Substitutions in a minibinder against an Mga helix-turn-helix protein

The target was an Mga helix-turn-helix domain-containing protein from Lacticaseibacillus saniviri, possibly a single domain of it. Its site was a largely helical surface of leucines and aromatic rings, bordered by several acidic side chains.

Target sequence: MLFEETFLEKADLQKFQMFRILKASGTGIMTVNDLSNEMNISYQQGYNICRELLADLETMSDLPIKTIRKQLMQLRNFDISVDEYRLHLLEDAIQFQFLDYLVQGNIPSVDRFCQERFISRSTLLRKTVPLRDLLAKYHLKLSLTKAEIQGDEKQVRLFLFAFY

Starting minibinder, 82 residues: MRLTAAEREFSHFLFSKFDYVFRVREEGKSGSISELRRIRRRVQAIIEELSNGHSRTSRLLRIMAIILLLMIKSLLSEIEKA

Folding the sequences together gives this model.
């Protein structure tokens, strides 16, 4: 959970938590009301999260949404794993996309990265705060100005640069 | 996205060891140097195995492994200096 809490935004984390409940519970029908109680959220919040979860799963499978709902919430045999859904959510996380951009071996440009994704530099700064806070605990800095991860040793920079 | 058996194994390992390394830092555990070195070796091997992967999944797992590697190296450097 700590990794997901670092890299997923709140809405995606709530969808992931709901999916885990549905995949980890025993047999028996789970309703939106049951899920909302388990997650300690309002029914309306649970309804919205569930709708978005089912929409995500529809993009990941060939099944219609009504079939997914039945398999996930009633039959409890929906076959997409917790691991698969977790990585699906992380795939769109801007922090991972930025790190992937940095390690691709091209000369990185934060302005170009932001332009290609239709976000501002300030938006990237805000969305990378959890990653920067994590790295700071290990004496590492994600430098947007230099588009690199920096540490106390030059090998941290050379590792990323030479890796690509 | 559907995971291969290897990708599922790497995912389980990386998430589990991310939590371990984070707790060593946050809880002030004197994490075993030998355990951290074992994790580092395994993470390095995972990075190498994933370096030939072209899928978005392989790239995501490789990035996670690189971040974990950097965290472990920093922690080991700090512990070994003490």
């Amino acid at each position: 959970m700590l990794f997901e809490e670092t890299f997923l935004e709140k809405a995606d984390l709530q969808k992931f938590q709901m999916f885990r409940i549905l995949k980890a519970s025993g047999t028996g029908i789970m309703t939106v009301n049951d899920l909302s109680n388990e997650m300690n959220i309002s029914y309306q919040q649970g309804y919205n999260i569930c709708r978005e979860l089912l929409a995500d799963l529809e993009t990941m499978s060939d099944l219609p949404i009504k079939t997914i709902r039945k398999q996930l919430m009633q039959l409890r045999n929906f076959d997409i794993s917790v691991d698969e859904y977790r990585l699906h959510l992380l795939e769109d996380a801007i922090q991972f996309q930025f790190l992937d951009y940095l390690v691709q071996g091209n000369i990185p440009s934060v302005d170009r990265f932001c332009q290609e994704r239709f976000i501002s530099r300030s938006t990237l700064l805000r969305k990378t705060v959890p990653l920067r806070d994590l790295l700071a605990k290990y004496h590492l800095k994600l430098s947007l100005t230099k588009a690199e991860i920096q540490g106390d040793e030059k090998q941290v920079r050379l590792f990323l640069f030479a890796f690509y | 996205m559907r995971l291969t058996a290897a990708e599922r194994e790497f995912s389980h390992f990386l998430f589990s060891k991310f939590d371990y390394v984070f707790r060593v830092r946050e809880e002030g555990k004197s994490g075993s140097i030998s355990e951290l070195r074992r994790i580092r070796r395994r993470v390095q091997a995972i990075i190498e195995e994933l370096s030939n992967g072209h899928s978005r999944t392989s790239r995501l797992l490789r990035i996670m492994a690189i971040i974990l590697l950097l965290m472990i190296k920093s922690l080991l450097s700090e512990i070994e200096k003490a």

The binder initially laid its first helix against target L2, F3 and L87, and its third along a surface running from target E91 and F96 to Y138 and F159. Its N-terminal loop reached target D79 and E84. All structures and binding outcomes here were computed, not measured.

1. The first candidate combined S51K, I66Y and M71I. In the binder's third helix, I66 lay against target F159 and F163, and M71 against target Y138; S51, in the second helix, had no lasting partner. Computed binding went up, and this became the running best. Y66 kept both aromatic neighbours and added hydrogen bonds to the target backbone at Q155 and F159, while I71 still met Y138 and K51 stayed free. The tyrosine may have helped, but its share was not isolated.

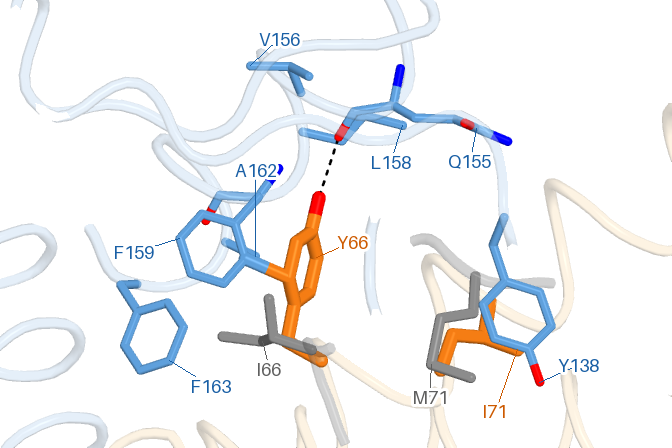
I66Y and M71I near target Y138, Q155, F159 and F163, with old side chains gray, new ones orange and target residues blue. Dashes in these pictures mark polar contacts in a single prediction; some don't hold up in repeat predictions, and the text doesn't count them.

2. Next came R25K, E26D and K73N. Binder R25 had rested on target Y138, E26 had hydrogen-bonded to the backbone of target M1, and K73 had touched target Q155. Predicted binding was about the same, so the running best stood. K25 kept Y138 and bonded to the target's K137 backbone, perhaps offsetting the contacts given up by the shorter D26 and N73.

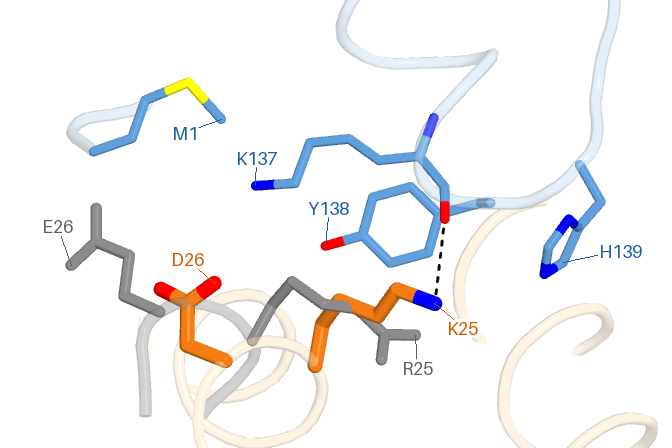
R25K and E26D beside target M1, K137 and Y138.

3. R2L, F18Y and I67W replaced an arginine paired with target D79 and E84, a ring against target F3, and an isoleucine that only grazed target F7 and L99. The set was predicted to destabilize the complex severely and was dropped. L2 of the binder lost both salt bridges, Y18 stayed on F3, and W67 reached target L134, L135, Y138 and F159. Lost charge pairing or crowding by the indole could have been responsible.

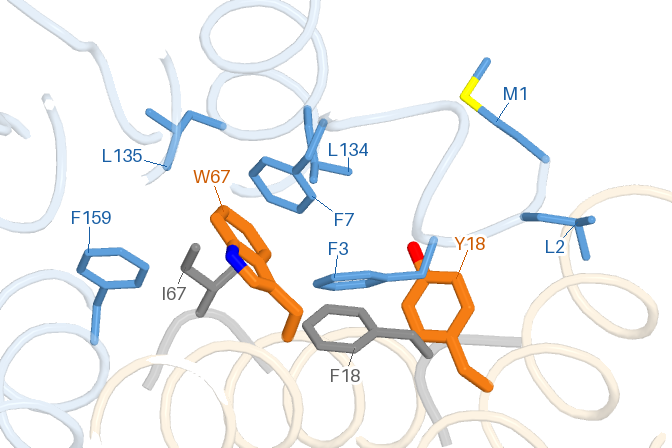
I67W and F18Y among target F3, F7, L134, L135 and F159.

4. I71T and K73R altered third-helix residues that contacted target Y138 and Q155, respectively. The candidate was expected to be a weaker binder and was not kept. T71 gained a hydrogen bond to Y138, but R73 found no steady partner, and binder F22 and R25 lost some packing. The new polar bond apparently did not repay those losses.

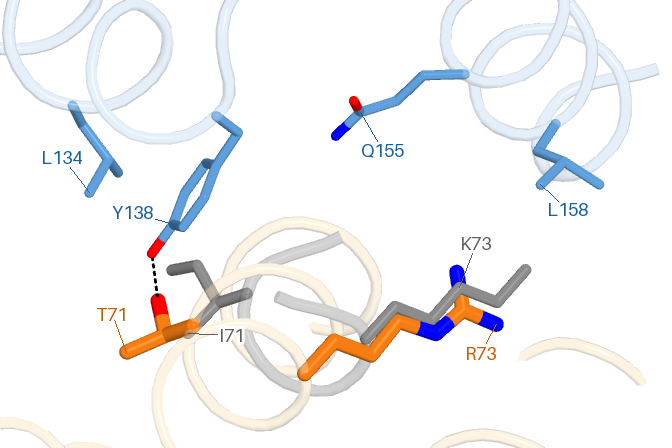
I71T and K73R with target Y138 and Q155.

5. R59Q and Y66F changed the arginine bridging to target D100 and the tyrosine bonded to the target backbone at Q155 and F159. Together they were predicted to diminish binding, and neither was retained. Q59 scarcely reached D100, while F66 preserved the aromatic packing without the hydrogen bonds. Either polar loss might have mattered, although other replacements at both positions later proved tolerable.

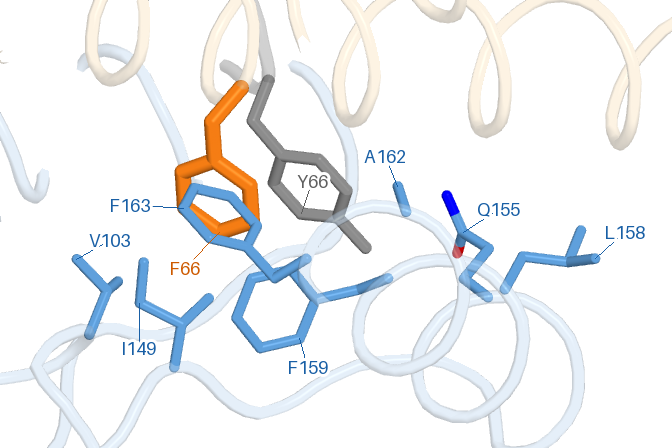
Y66F beside target Q155, F159 and F163.

6. D19W and S74L came together. Binder D19 had only brushed target L2, whereas S74 sat against target Y138 and hydrogen-bonded to its backbone. Computed binding went down sharply, leaving the running best in place. W19 made little contact, L74 touched Y138 without the bond, and binder F15 and F22 lost some packing. A small hydroxyl probably suited that close approach, though the tryptophan may also have disturbed the first helix.

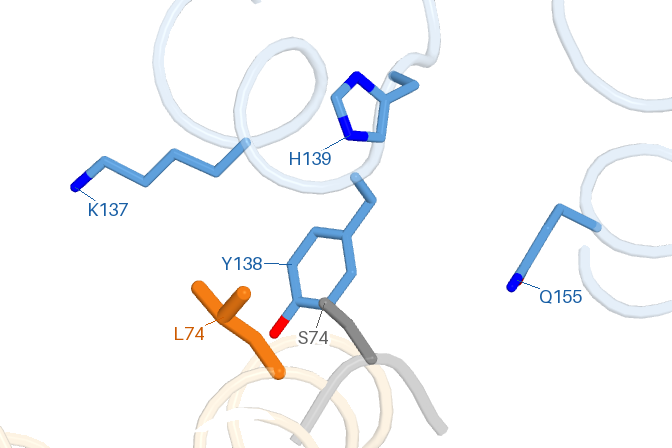
S74L near target K137, Y138 and H139.

7. This candidate carried R25W, M64I and L70K. Binder R25 had lain on target Y138, M64 on target F3 and F96, and L70 on target I149. Modelled binding hardly moved, and the substitutions were not adopted. W25 and I64 kept the same partners, while K70 met target L140. The lysine's methylene chain may have supplied enough nonpolar surface to stand in for leucine.

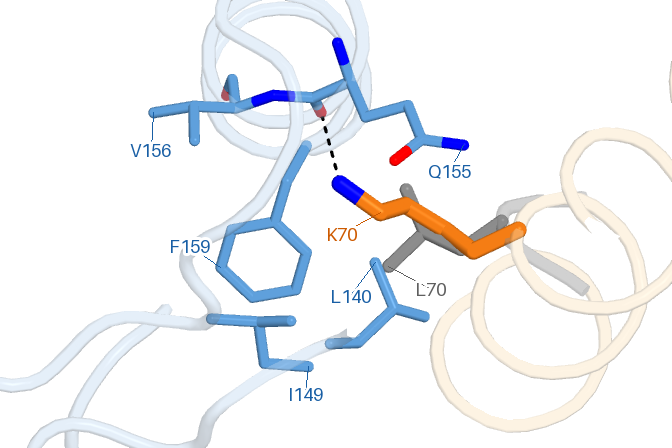
L70K beside target L140 and I149.

8. L3A, L75R and E78T involved both ends of the binder. L3 had packed against target E84 and L87, with a backbone hydrogen bond to E84; L75 touched target Y138, and E78 bonded to target H139. By the model, this candidate was less likely to bind, and it was set aside. A3 made only glancing contact, and neither R75 nor T78 held a partner, suggesting that these outlying attachments mattered collectively.

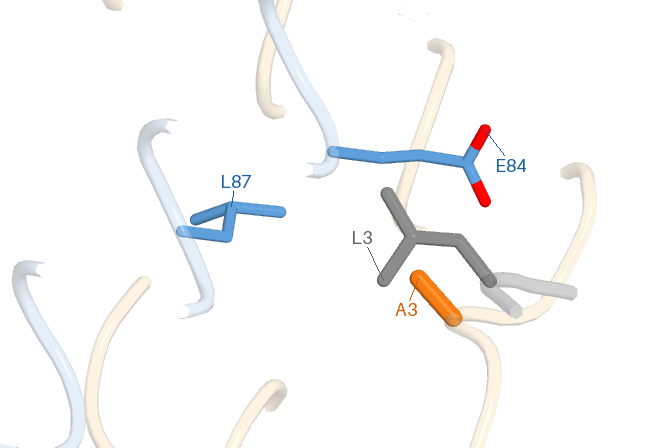
L3A next to target E84 and L87.

9. F15M and F22Y exchanged two first-helix rings. F15 had spanned target F3, D83, R86, L87 and L90, and F22 had contacted target M1, L2, F3 and L134. Computed binding stayed roughly level, and the running best was unchanged. M15 retained F3 and R86, while Y22 met target L2 and K137. New contacts elsewhere, including a hydrogen bond from binder S11 to target D83, may have compensated for the thinner packing.

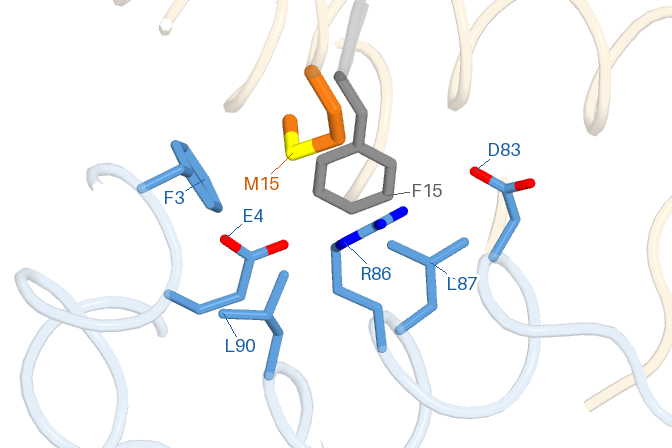
F15M among target F3, R86, L87 and L90.

10. In S11A, I67A and K73M, the first two positions had been lightly engaged, S11 with target D83 and L87, and I67 with target F7 and L99. K73 had leaned on target Q155. The combination was predicted to destabilize the complex and was discarded. Both alanines remained marginal, although M73 spread across target Q155, L158 and F159. The contacts offered no clear explanation.

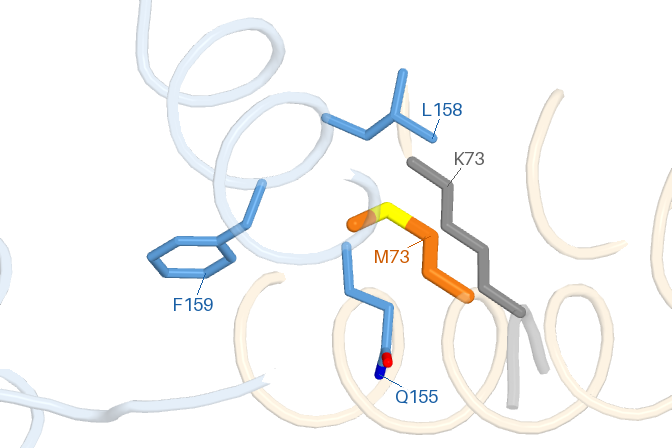
K73M with target Q155, L158 and F159.

11. H12R and E78H replaced a histidine just within reach of target D83 and a glutamate hydrogen-bonded to target H139. The candidate was expected to bind about as well as the running best and did not displace it. R12 formed a salt bridge with D83, and H78 both bonded to and packed against H139. At the rim, competition from water may have limited the new charge pair's value.

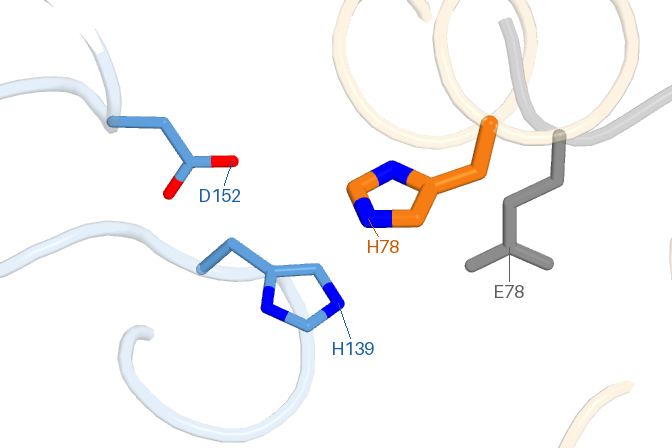
E78H near target H139 and D152.

12. F22V, Y66M and I67P followed. Binder F22 had covered the target's N-terminus and L134, Y66 had held its backbone bonds beside target F159 and F163, and I67 had skimmed target F7 and L99. Predicted binding was essentially unchanged, and none was carried forward. V22 disengaged, M66 met target L135 and F159, and P67 contacted target F3, F7 and L134. Repacking may have balanced the losses, though proline usually strains a helix.

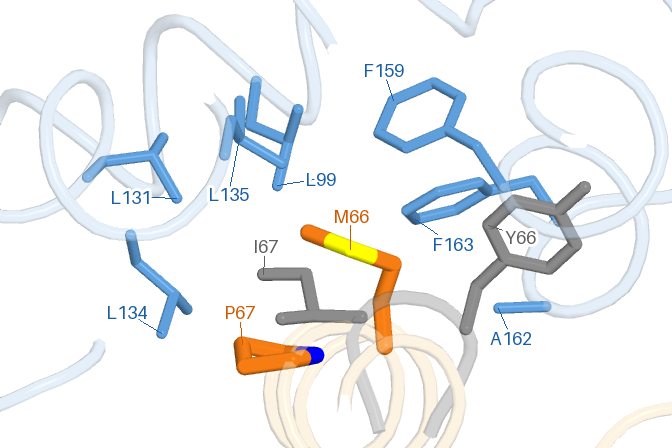
Y66M and I67P among target L99, L134, L135 and F159.

13. S11H and Y66V replaced the serine at the fringe of target D83 and L87, and the tyrosine engaging target Q155, F159 and F163. Computed binding fell, so the running best remained. H11 packed more fully and hydrogen-bonded to target R86; V66 touched both phenylalanines but made no hydrogen bonds. Valine may have filled the space poorly, or the histidine may have unsettled the first helix, where binder F15, F22 and E26 lost contacts.

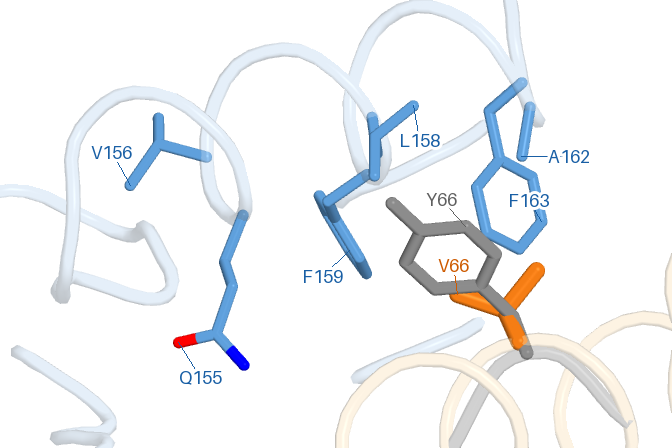
Y66V beside target Q155, F159 and F163.

14. S11A was now paired with S77K. Binder S11 had only light contact with target D83 and L87, and S77, in the third helix, had no persistent partner. The pair was predicted to boost binding and joined the first candidate's substitutions in the running best. A11 remained peripheral and K77 unengaged, so their contacts did not explain the gain. Better helix propensity or attraction to the acidic target was possible, though S11A had also appeared in the predicted loss of candidate 10.

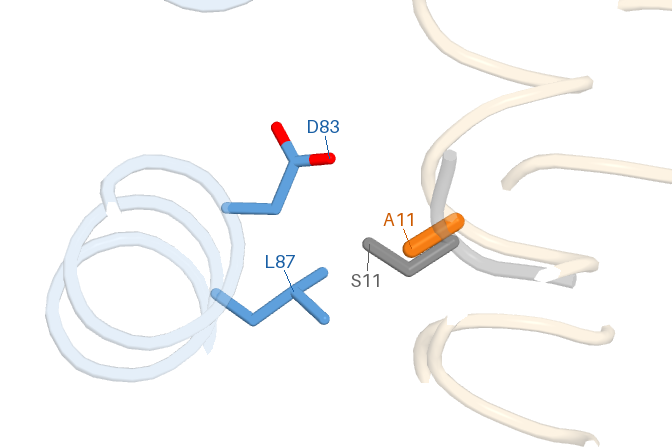
S11A next to target D83 and L87.

15. R59H and I63T changed neighbours on the third helix. R59 had formed a salt bridge with target D100, and I63 had nestled among target F96, L99, D100 and F163. The model found binding about equally likely, and the pair was not taken up. H59 hydrogen-bonded to target Q104, while T63 kept much of the packing and bonded to D100 and Q104. This polar network plausibly made up for the salt bridge.

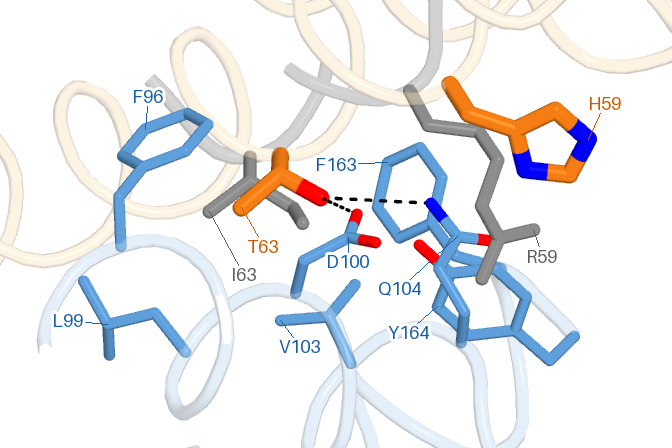
I63T and R59H with target F96, L99, D100 and Q104.

16. R25E came with Y66I, a return to the starting residue. In the running best, R25 lay on target Y138, and Y66 contacted target F159 and F163, now without its earlier hydrogen bonds. Computed binding changed little, and neither substitution was kept. E25 hardly reached Y138, and I66 had no stable contact. These losses did not explain the level outcome, which argued against the tyrosine being indispensable.

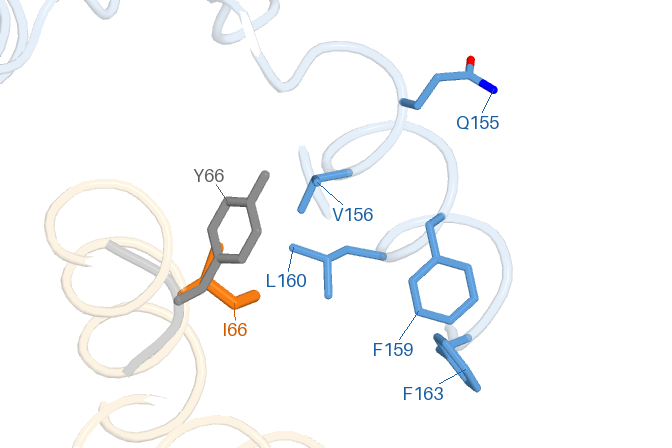
Y66I near target F159 and F163.

17. R2K, F22D and L60W altered well-connected positions. Binder R2 had bridged to target D79 and E84, F22 had covered target M1, L2, F3 and L134, and L60 had sat among target L87, L90, E91 and F96. This was expected to be a much weaker binder and was rejected. K2 kept only the D79 bridge, D22 touched only L2, and W60 left both leucines for target Q97 and D100, while hydrogen-bonding to E91. Reduced charge pairing, a carboxylate on a nonpolar patch and an oversized ring could each have contributed.

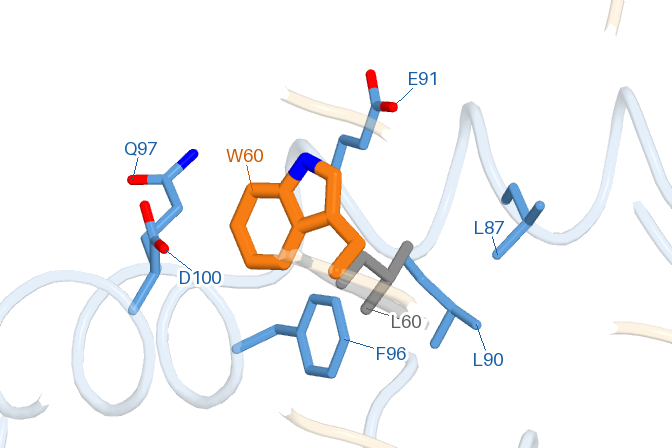
L60W among target L87, L90, E91, F96, Q97 and D100.

The best design overall was candidate 14, which carried S11A, S51K, I66Y, M71I and S77K. It was predicted to bind better than the start, with a confidently modelled interface.

Final sequence: MRLTAAEREFAHFLFSKFDYVFRVREEGKSGSISELRRIRRRVQAIIEELKNGHSRTSRLLRIMAYILLLIIKSLLKEIEKA

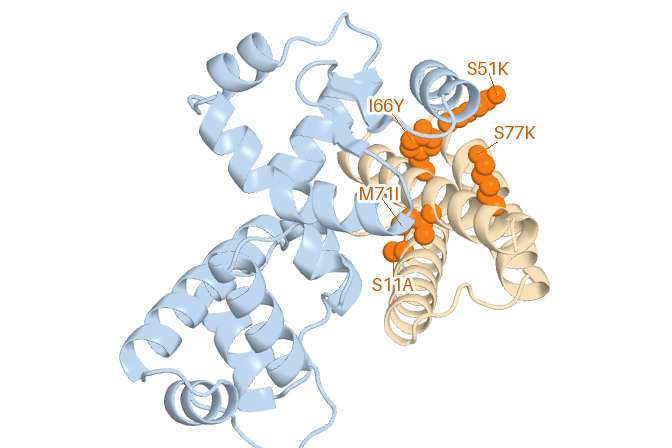
The final complex, with the target pale blue, the binder pale orange and side chains that differ from the start as orange spheres.

The predictions favored a nonpolar centre, with binder F15, F18 and F22 around target F3, and L60, I63 and M64 across the patch containing target F3, L90 and F96. Binder Y66 met target F159 and F163, although methionine and isoleucine were tolerated in combinations. Around target Y138, the favored arrangement was aliphatic I71 and L75 with a small, hydrogen-bonding S74. Binder arginines at 2, 8, 56 and 59 complemented the acidic border.

The largest predicted losses came from candidates that introduced tryptophan at 19, 60 or 67 while also replacing R2 or S74, so those causes remained entangled. On balance, the predictions favored keeping that arginine and serine, avoiding such bulk, and preserving the outlying contacts of binder L3, L75 and E78. Positions 12, 25 and 70 appeared more permissive, and extra contacts alone were a poor guide to computed binding.